# Antibody replacements against UPF0235 protein AUJ46_00535

The target is UPF0235 protein AUJ46_00535 from Candidatus Peregrinibacteria.

Target sequence: MSPFRERLARKGSLSFTVRVHPGAKRTAIKGVMADETVKIDIAAAPEDGRANTELMRFLSREFSVPLSHVSIARGQNTRTKVIRLAM

Starting antibody Fv, numbered sequentially along each chain: VH: EVKLEESGGGLVQPGGSMKLSCATSGFTDDPDLYDWVRQSPEKGLEWVAEIFDKFAKYATYYAESVKGRFTISRDDSKRRVYLQMNTLRAEDTGIYYCTGLVFIQFYIYYWGQGTLVTVSA VL: DVVMTQTPLSLPVSLGNQASISCRSSQSVVKDYGNTYLHWYLQKPGQSPKLLIYKVSNRFSGVPDRFSGSGSGTDFTLKISRVEAEDLGVYFCSQWGSDSYTFGSGTKLEIK

All structures and effects on binding described here are a computer model's predictions, not measurements.

## Round 1: light-chain W96F

W96F, in CDR-L3, is predicted to diminish binding. Trp96 only grazes the target's Ala73, while phenylalanine settles against it, so the contacts do not explain the loss. The parent sequence stays.

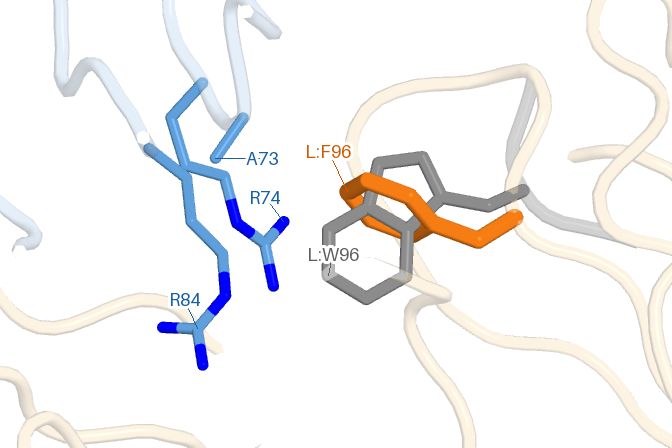
Light-chain W96F near target Ala73, Arg74 and Arg84, with the old side chain gray, the new one orange and target residues blue. Here and below, any dashes link polar atoms that lie close in one sampled model; the discussion ignores those that don't recur across predictions.

## Round 2: light-chain W96E

W96E comes out ahead in the prediction and joins the parent sequence. Glutamate trades the glancing Ala73 contact for a salt bridge with the target's Arg84. That charge pairing plausibly outweighs light-chain Asp99 losing its packing against target Arg74.

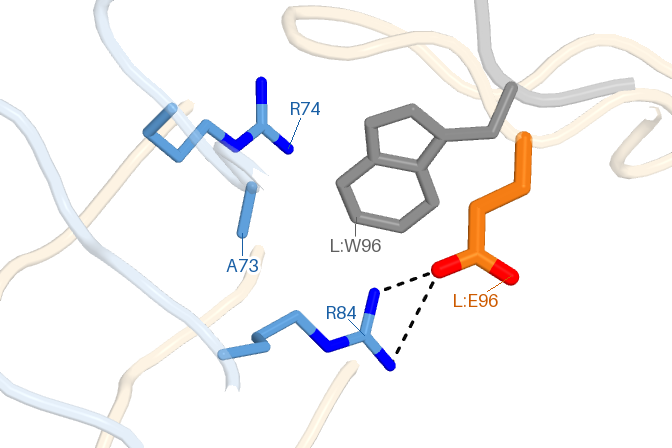
Light-chain W96E with target Ala73, Arg74 and Arg84.

## Round 3: light-chain N35Y

With N35Y in CDR-L1, the antibody is expected to be a weaker binder, so Asn35 stays. Its amide hydrogen-bonds to the backbone of Ser68 in a target loop. Tyrosine merely brushes that residue, probably because it is too long to make the same bond.

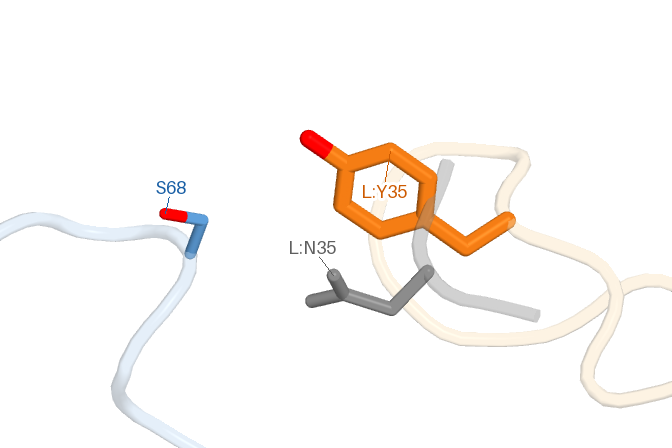
Light-chain N35Y beside target Ser68.

## Round 4: heavy-chain L33Q

L33Q, in CDR-H1, is predicted to boost binding and is carried forward. Leucine hardly reaches the target's Arg84, whereas glutamine hydrogen-bonds to it, an amide being a natural partner for a guanidinium group. Heavy-chain Phe103 also comes to rest on target Arg84, Leu85 and Ala86, which may contribute.

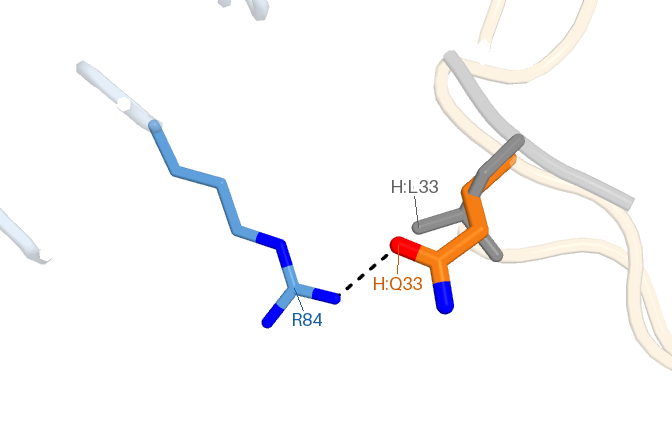
Heavy-chain L33Q beside target Arg84.

## Round 5: heavy-chain F55V

F55V, in CDR-H2, falls far behind in the prediction and is dropped. Phe55 lies against the target's helical Pro3, Phe4 and Arg7 and the strand residue Leu14. Valine picks up Phe16 but loses Pro3 and Leu14.

Nearby, heavy-chain Asp53 switches its salt bridge from target Arg7 to Lys11, and heavy-chain Ala56 lets go of target Phe16 and Thr17. The large ring seems to both fill this site and position the loop.

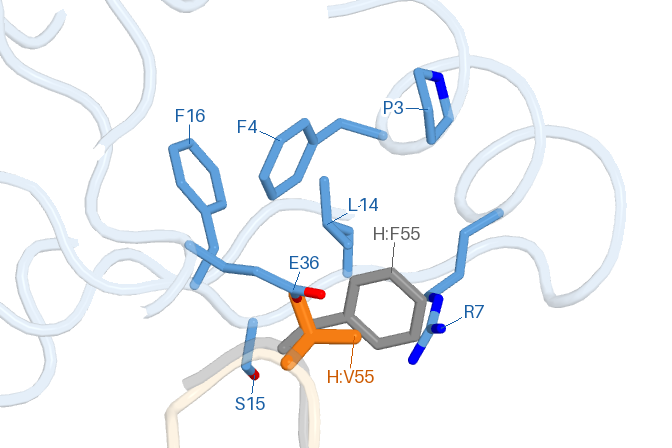
Heavy-chain F55V among target Pro3, Phe4, Arg7, Leu14 and Phe16.

## Round 6: heavy-chain E50Q and L101K

Together, E50Q in CDR-H2 and L101K in CDR-H3 leave predicted binding about the same, and neither is kept. The salt bridge from Glu50 to the target's Arg74 becomes a hydrogen bond. Leu101 skims target Arg84, while lysine finds no lasting partner. A neutral amide may suffice at position 50, though it is not tested alone.

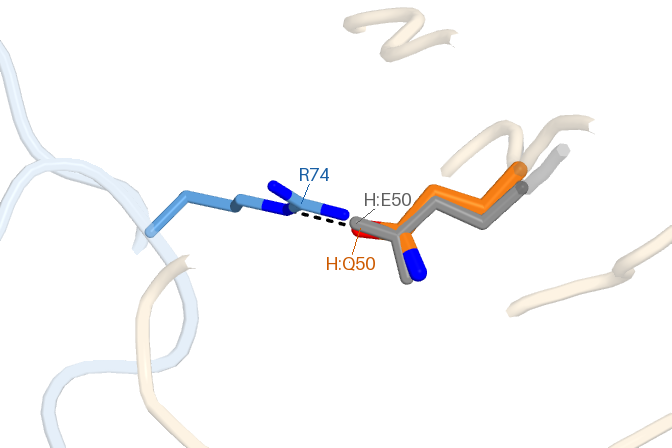
Heavy-chain E50Q beside target Arg74.

## Round 7: heavy-chain D32N and Y107S

The design carrying D32N in CDR-H1 and Y107S in CDR-H3 is less likely to bind, by the model, and is set aside. Asparagine preserves Asp32's hydrogen bond to target Ser13 but lacks the charge for its salt bridge to Lys11. Serine gives up Tyr107's faint contact with target Ser71 and Arg84. Either replacement could be responsible.

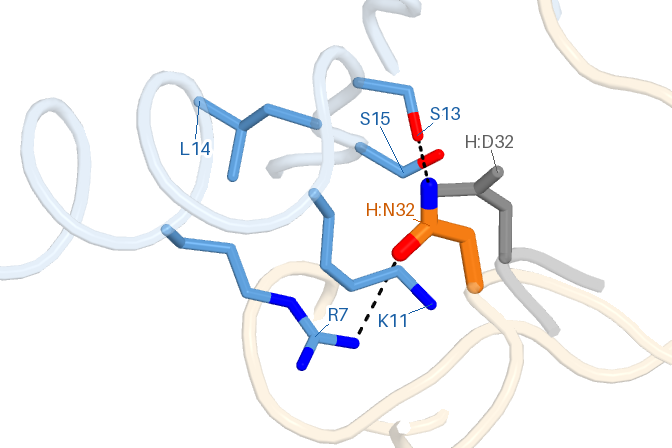
Heavy-chain D32N with target Arg7, Lys11, Ser13 and Ser15.

## Round 8: heavy-chain D32I

D32I is expected to give a weaker binder, so the parent sequence stands. Isoleucine leans on target Ser13 and Arg84 but forfeits both the Lys11 salt bridge and the Ser13 hydrogen bond. Heavy-chain Asp30 also loses its backbone hydrogen bond to Lys11. Hydrophobic contact appears a poor substitute in this polar, basic patch.

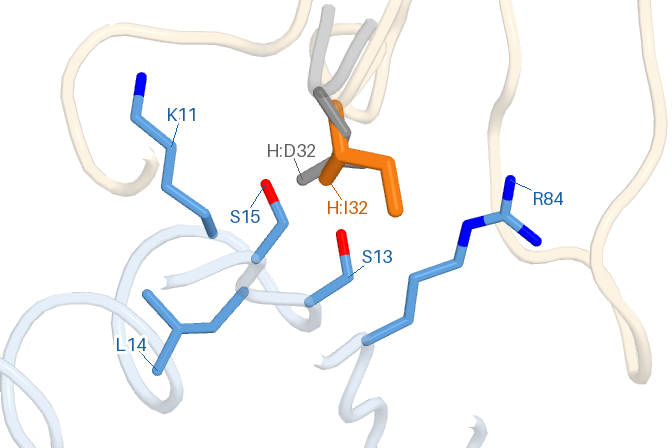
Heavy-chain D32I with target Lys11, Ser13 and Arg84.

## Round 9: heavy-chain F52W

The prediction puts F52W, in CDR-H2, behind the parent sequence, and Phe52 is retained. Phenylalanine covers Ala73, Arg74 and Val82 on the target's strands. Tryptophan adds Ser15 and Arg84 but leaves Arg74, while light-chain Asp99 loses its packing on Arg74 and its bond to the target's Gln76 backbone. The bigger ring may disturb the fit where both chains meet the target.

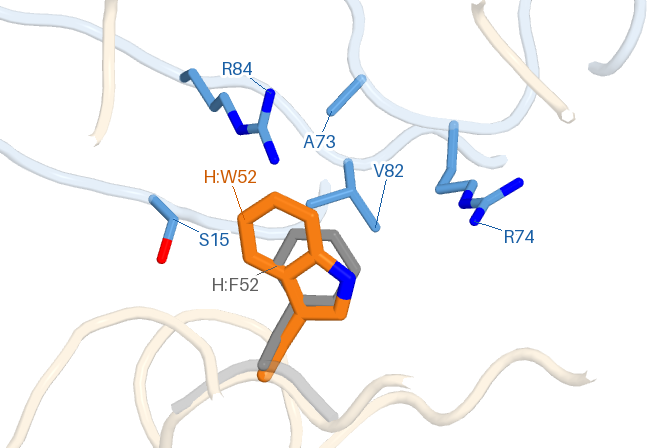
Heavy-chain F52W with target Ser15, Ala73, Arg74, Val82 and Arg84.

## Round 10: heavy-chain D32T

D32T is predicted to diminish binding and is discarded. Threonine makes only slight contact with target Arg7, Ser13 and Ser15, without aspartate's salt bridge or hydrogen bond. Asparagine, isoleucine and threonine all lose the Lys11 bridge, suggesting that the negative charge matters here.

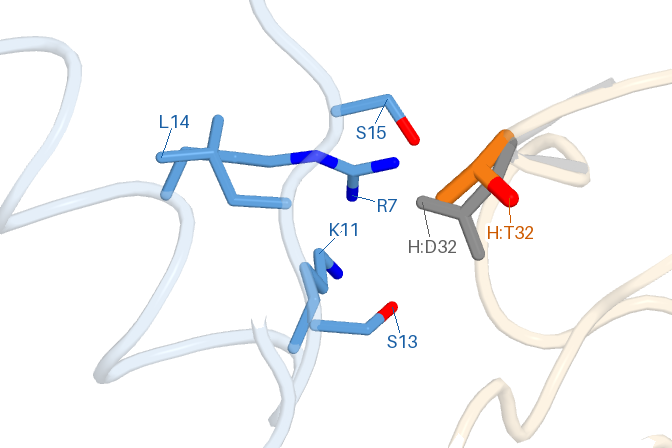
Heavy-chain D32T with target Arg7, Lys11, Ser13 and Ser15.

## Round 11: heavy-chain A56D

A56D, in CDR-H2, makes the antibody far less likely to bind, by the model, so alanine stays. Ala56 tucks against the target's Ser15 and Phe16, its backbone hydrogen-bonded to Thr17. With aspartate, the model cannot place the antibody reliably, leaving no new contacts to interpret. A larger, charged group may not fit so close to the strand.

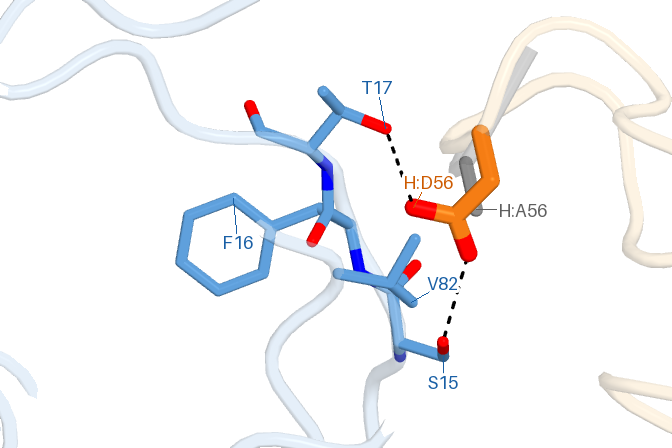
Heavy-chain A56D with target Ser15, Phe16, Thr17 and Val82.

## Round 12: heavy-chain I104L

Predicted binding is essentially unchanged by I104L in CDR-H3, and the parent sequence remains. Isoleucine lightly touches target Lys11, Ser13 and Ala86, and leucine just Lys11. Exchanging similar side chains at such a loose contact probably matters little.

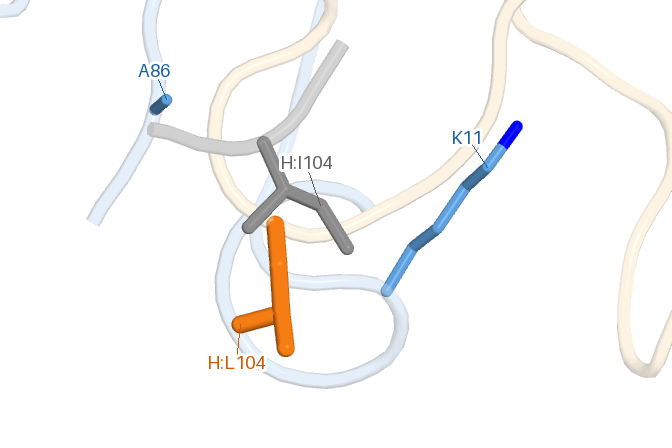
Heavy-chain I104L near target Lys11 and Ala86.

## Round 13: heavy-chain F55L

F55L comes out behind in the prediction and is not adopted. Like valine, leucine contacts target Phe4, Arg7 and Phe16 but misses Pro3 and Leu14. It does form a backbone hydrogen bond with Thr17, and the predicted loss is smaller than valine's. Neither aliphatic side chain seems to span the site as phenylalanine does.

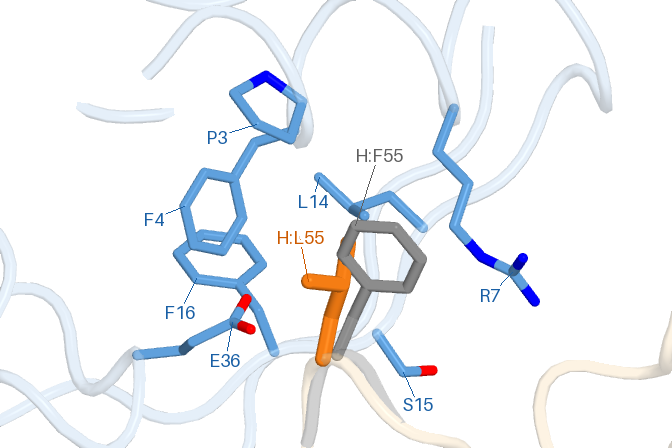
Heavy-chain F55L among target Pro3, Phe4, Arg7, Leu14 and Phe16.

## Round 14: heavy-chain Q33W and light-chain K55H

Combining heavy-chain Q33W with light-chain K55H, in CDR-L2, is expected to give a much weaker binder, and both are dropped. Tryptophan rests against target Arg84 without glutamine's hydrogen bond, and histidine loses lysine's marginal contact with target Ser68. Light-chain Asp99 also releases target Arg74 and Gln76. The missing Arg84 bond is a plausible cause, but the two effects cannot be separated.

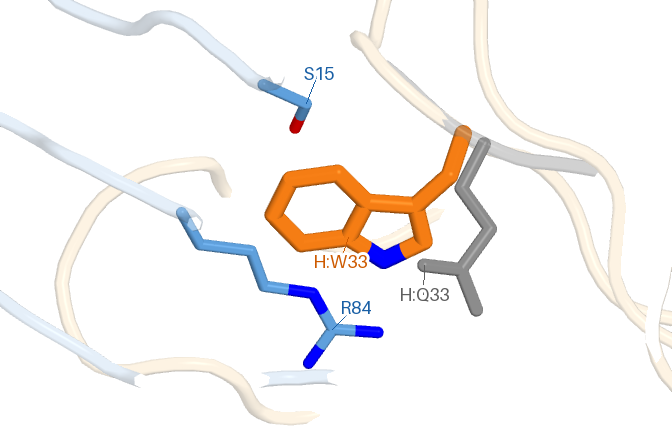
Heavy-chain Q33W with target Ser15 and Arg84.

## Round 15: light-chain Y33N and E96V

Y33N in CDR-L1 and E96V in CDR-L3 are together predicted to boost binding, and both enter the parent sequence. Tyr33 lies against target Met56, Arg57 and Leu67 and hydrogen-bonds to the Thr53 backbone. The shorter asparagine instead bonds to the backbone of Ser68 and Val70.

Valine makes no steady target contact, so Glu96's salt bridge to Arg84 is evidently dispensable in this setting. Meanwhile, heavy-chain Asp32 gains a salt bridge to target Arg7 and a hydrogen bond to Ser15, and heavy-chain Leu101 meets Arg84 as Phe103 withdraws. The gain may reflect this wider resettling, and neither replacement can be credited alone.

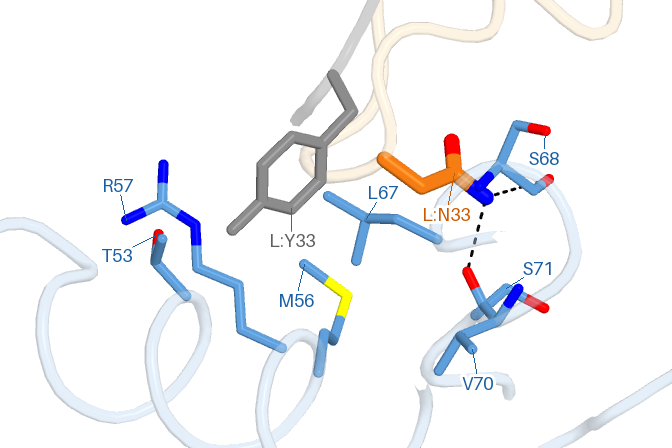
Light-chain Y33N with target Thr53, Met56, Arg57, Leu67, Ser68 and Val70.

## What the target wants from a binder

The best design differs from the start by heavy-chain L33Q and light-chain Y33N and W96V. It comes out far ahead in the prediction, with a confidently modelled interface.

Final sequence: VH: EVKLEESGGGLVQPGGSMKLSCATSGFTDDPDQYDWVRQSPEKGLEWVAEIFDKFAKYATYYAESVKGRFTISRDDSKRRVYLQMNTLRAEDTGIYYCTGLVFIQFYIYYWGQGTLVTVSA VL: DVVMTQTPLSLPVSLGNQASISCRSSQSVVKDNGNTYLHWYLQKPGQSPKLLIYKVSNRFSGVPDRFSGSGSGTDFTLKISRVEAEDLGVYFCSQVGSDSYTFGSGTKLEIK

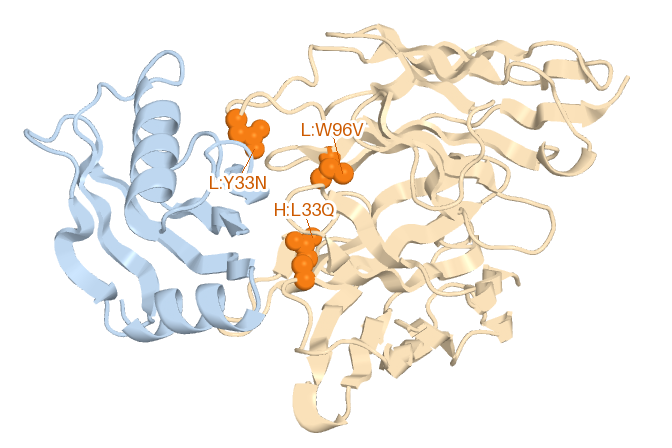
The final complex, with the target pale blue, the antibody pale orange and side chains that differ from the start as orange spheres.

The predictions favor acidic or amide partners for the target's basic residues. On the heavy chain, that means aspartate at 32 for Arg7 and Lys11, and glutamine at 33 for Arg84. Target Arg74 pairs with heavy-chain Glu50 and light-chain Asp99, though the former's charge may be optional.

In CDR-H2, the model prefers phenylalanine at 55 against the target's first helix, phenylalanine at 52 over Ala73, Arg74 and Val82, and a small alanine at 56 beside Phe16. On the light chain, it favors asparagine at 35 for the target's Ser68 backbone, along with asparagine at 33 and valine at 96, tested only as a pair.

The predictions argue against neutralizing heavy-chain Asp32, shrinking Phe55, enlarging Phe52 or putting aspartate in place of Ala56, and against the aromatics tried at light-chain positions 35 and 96.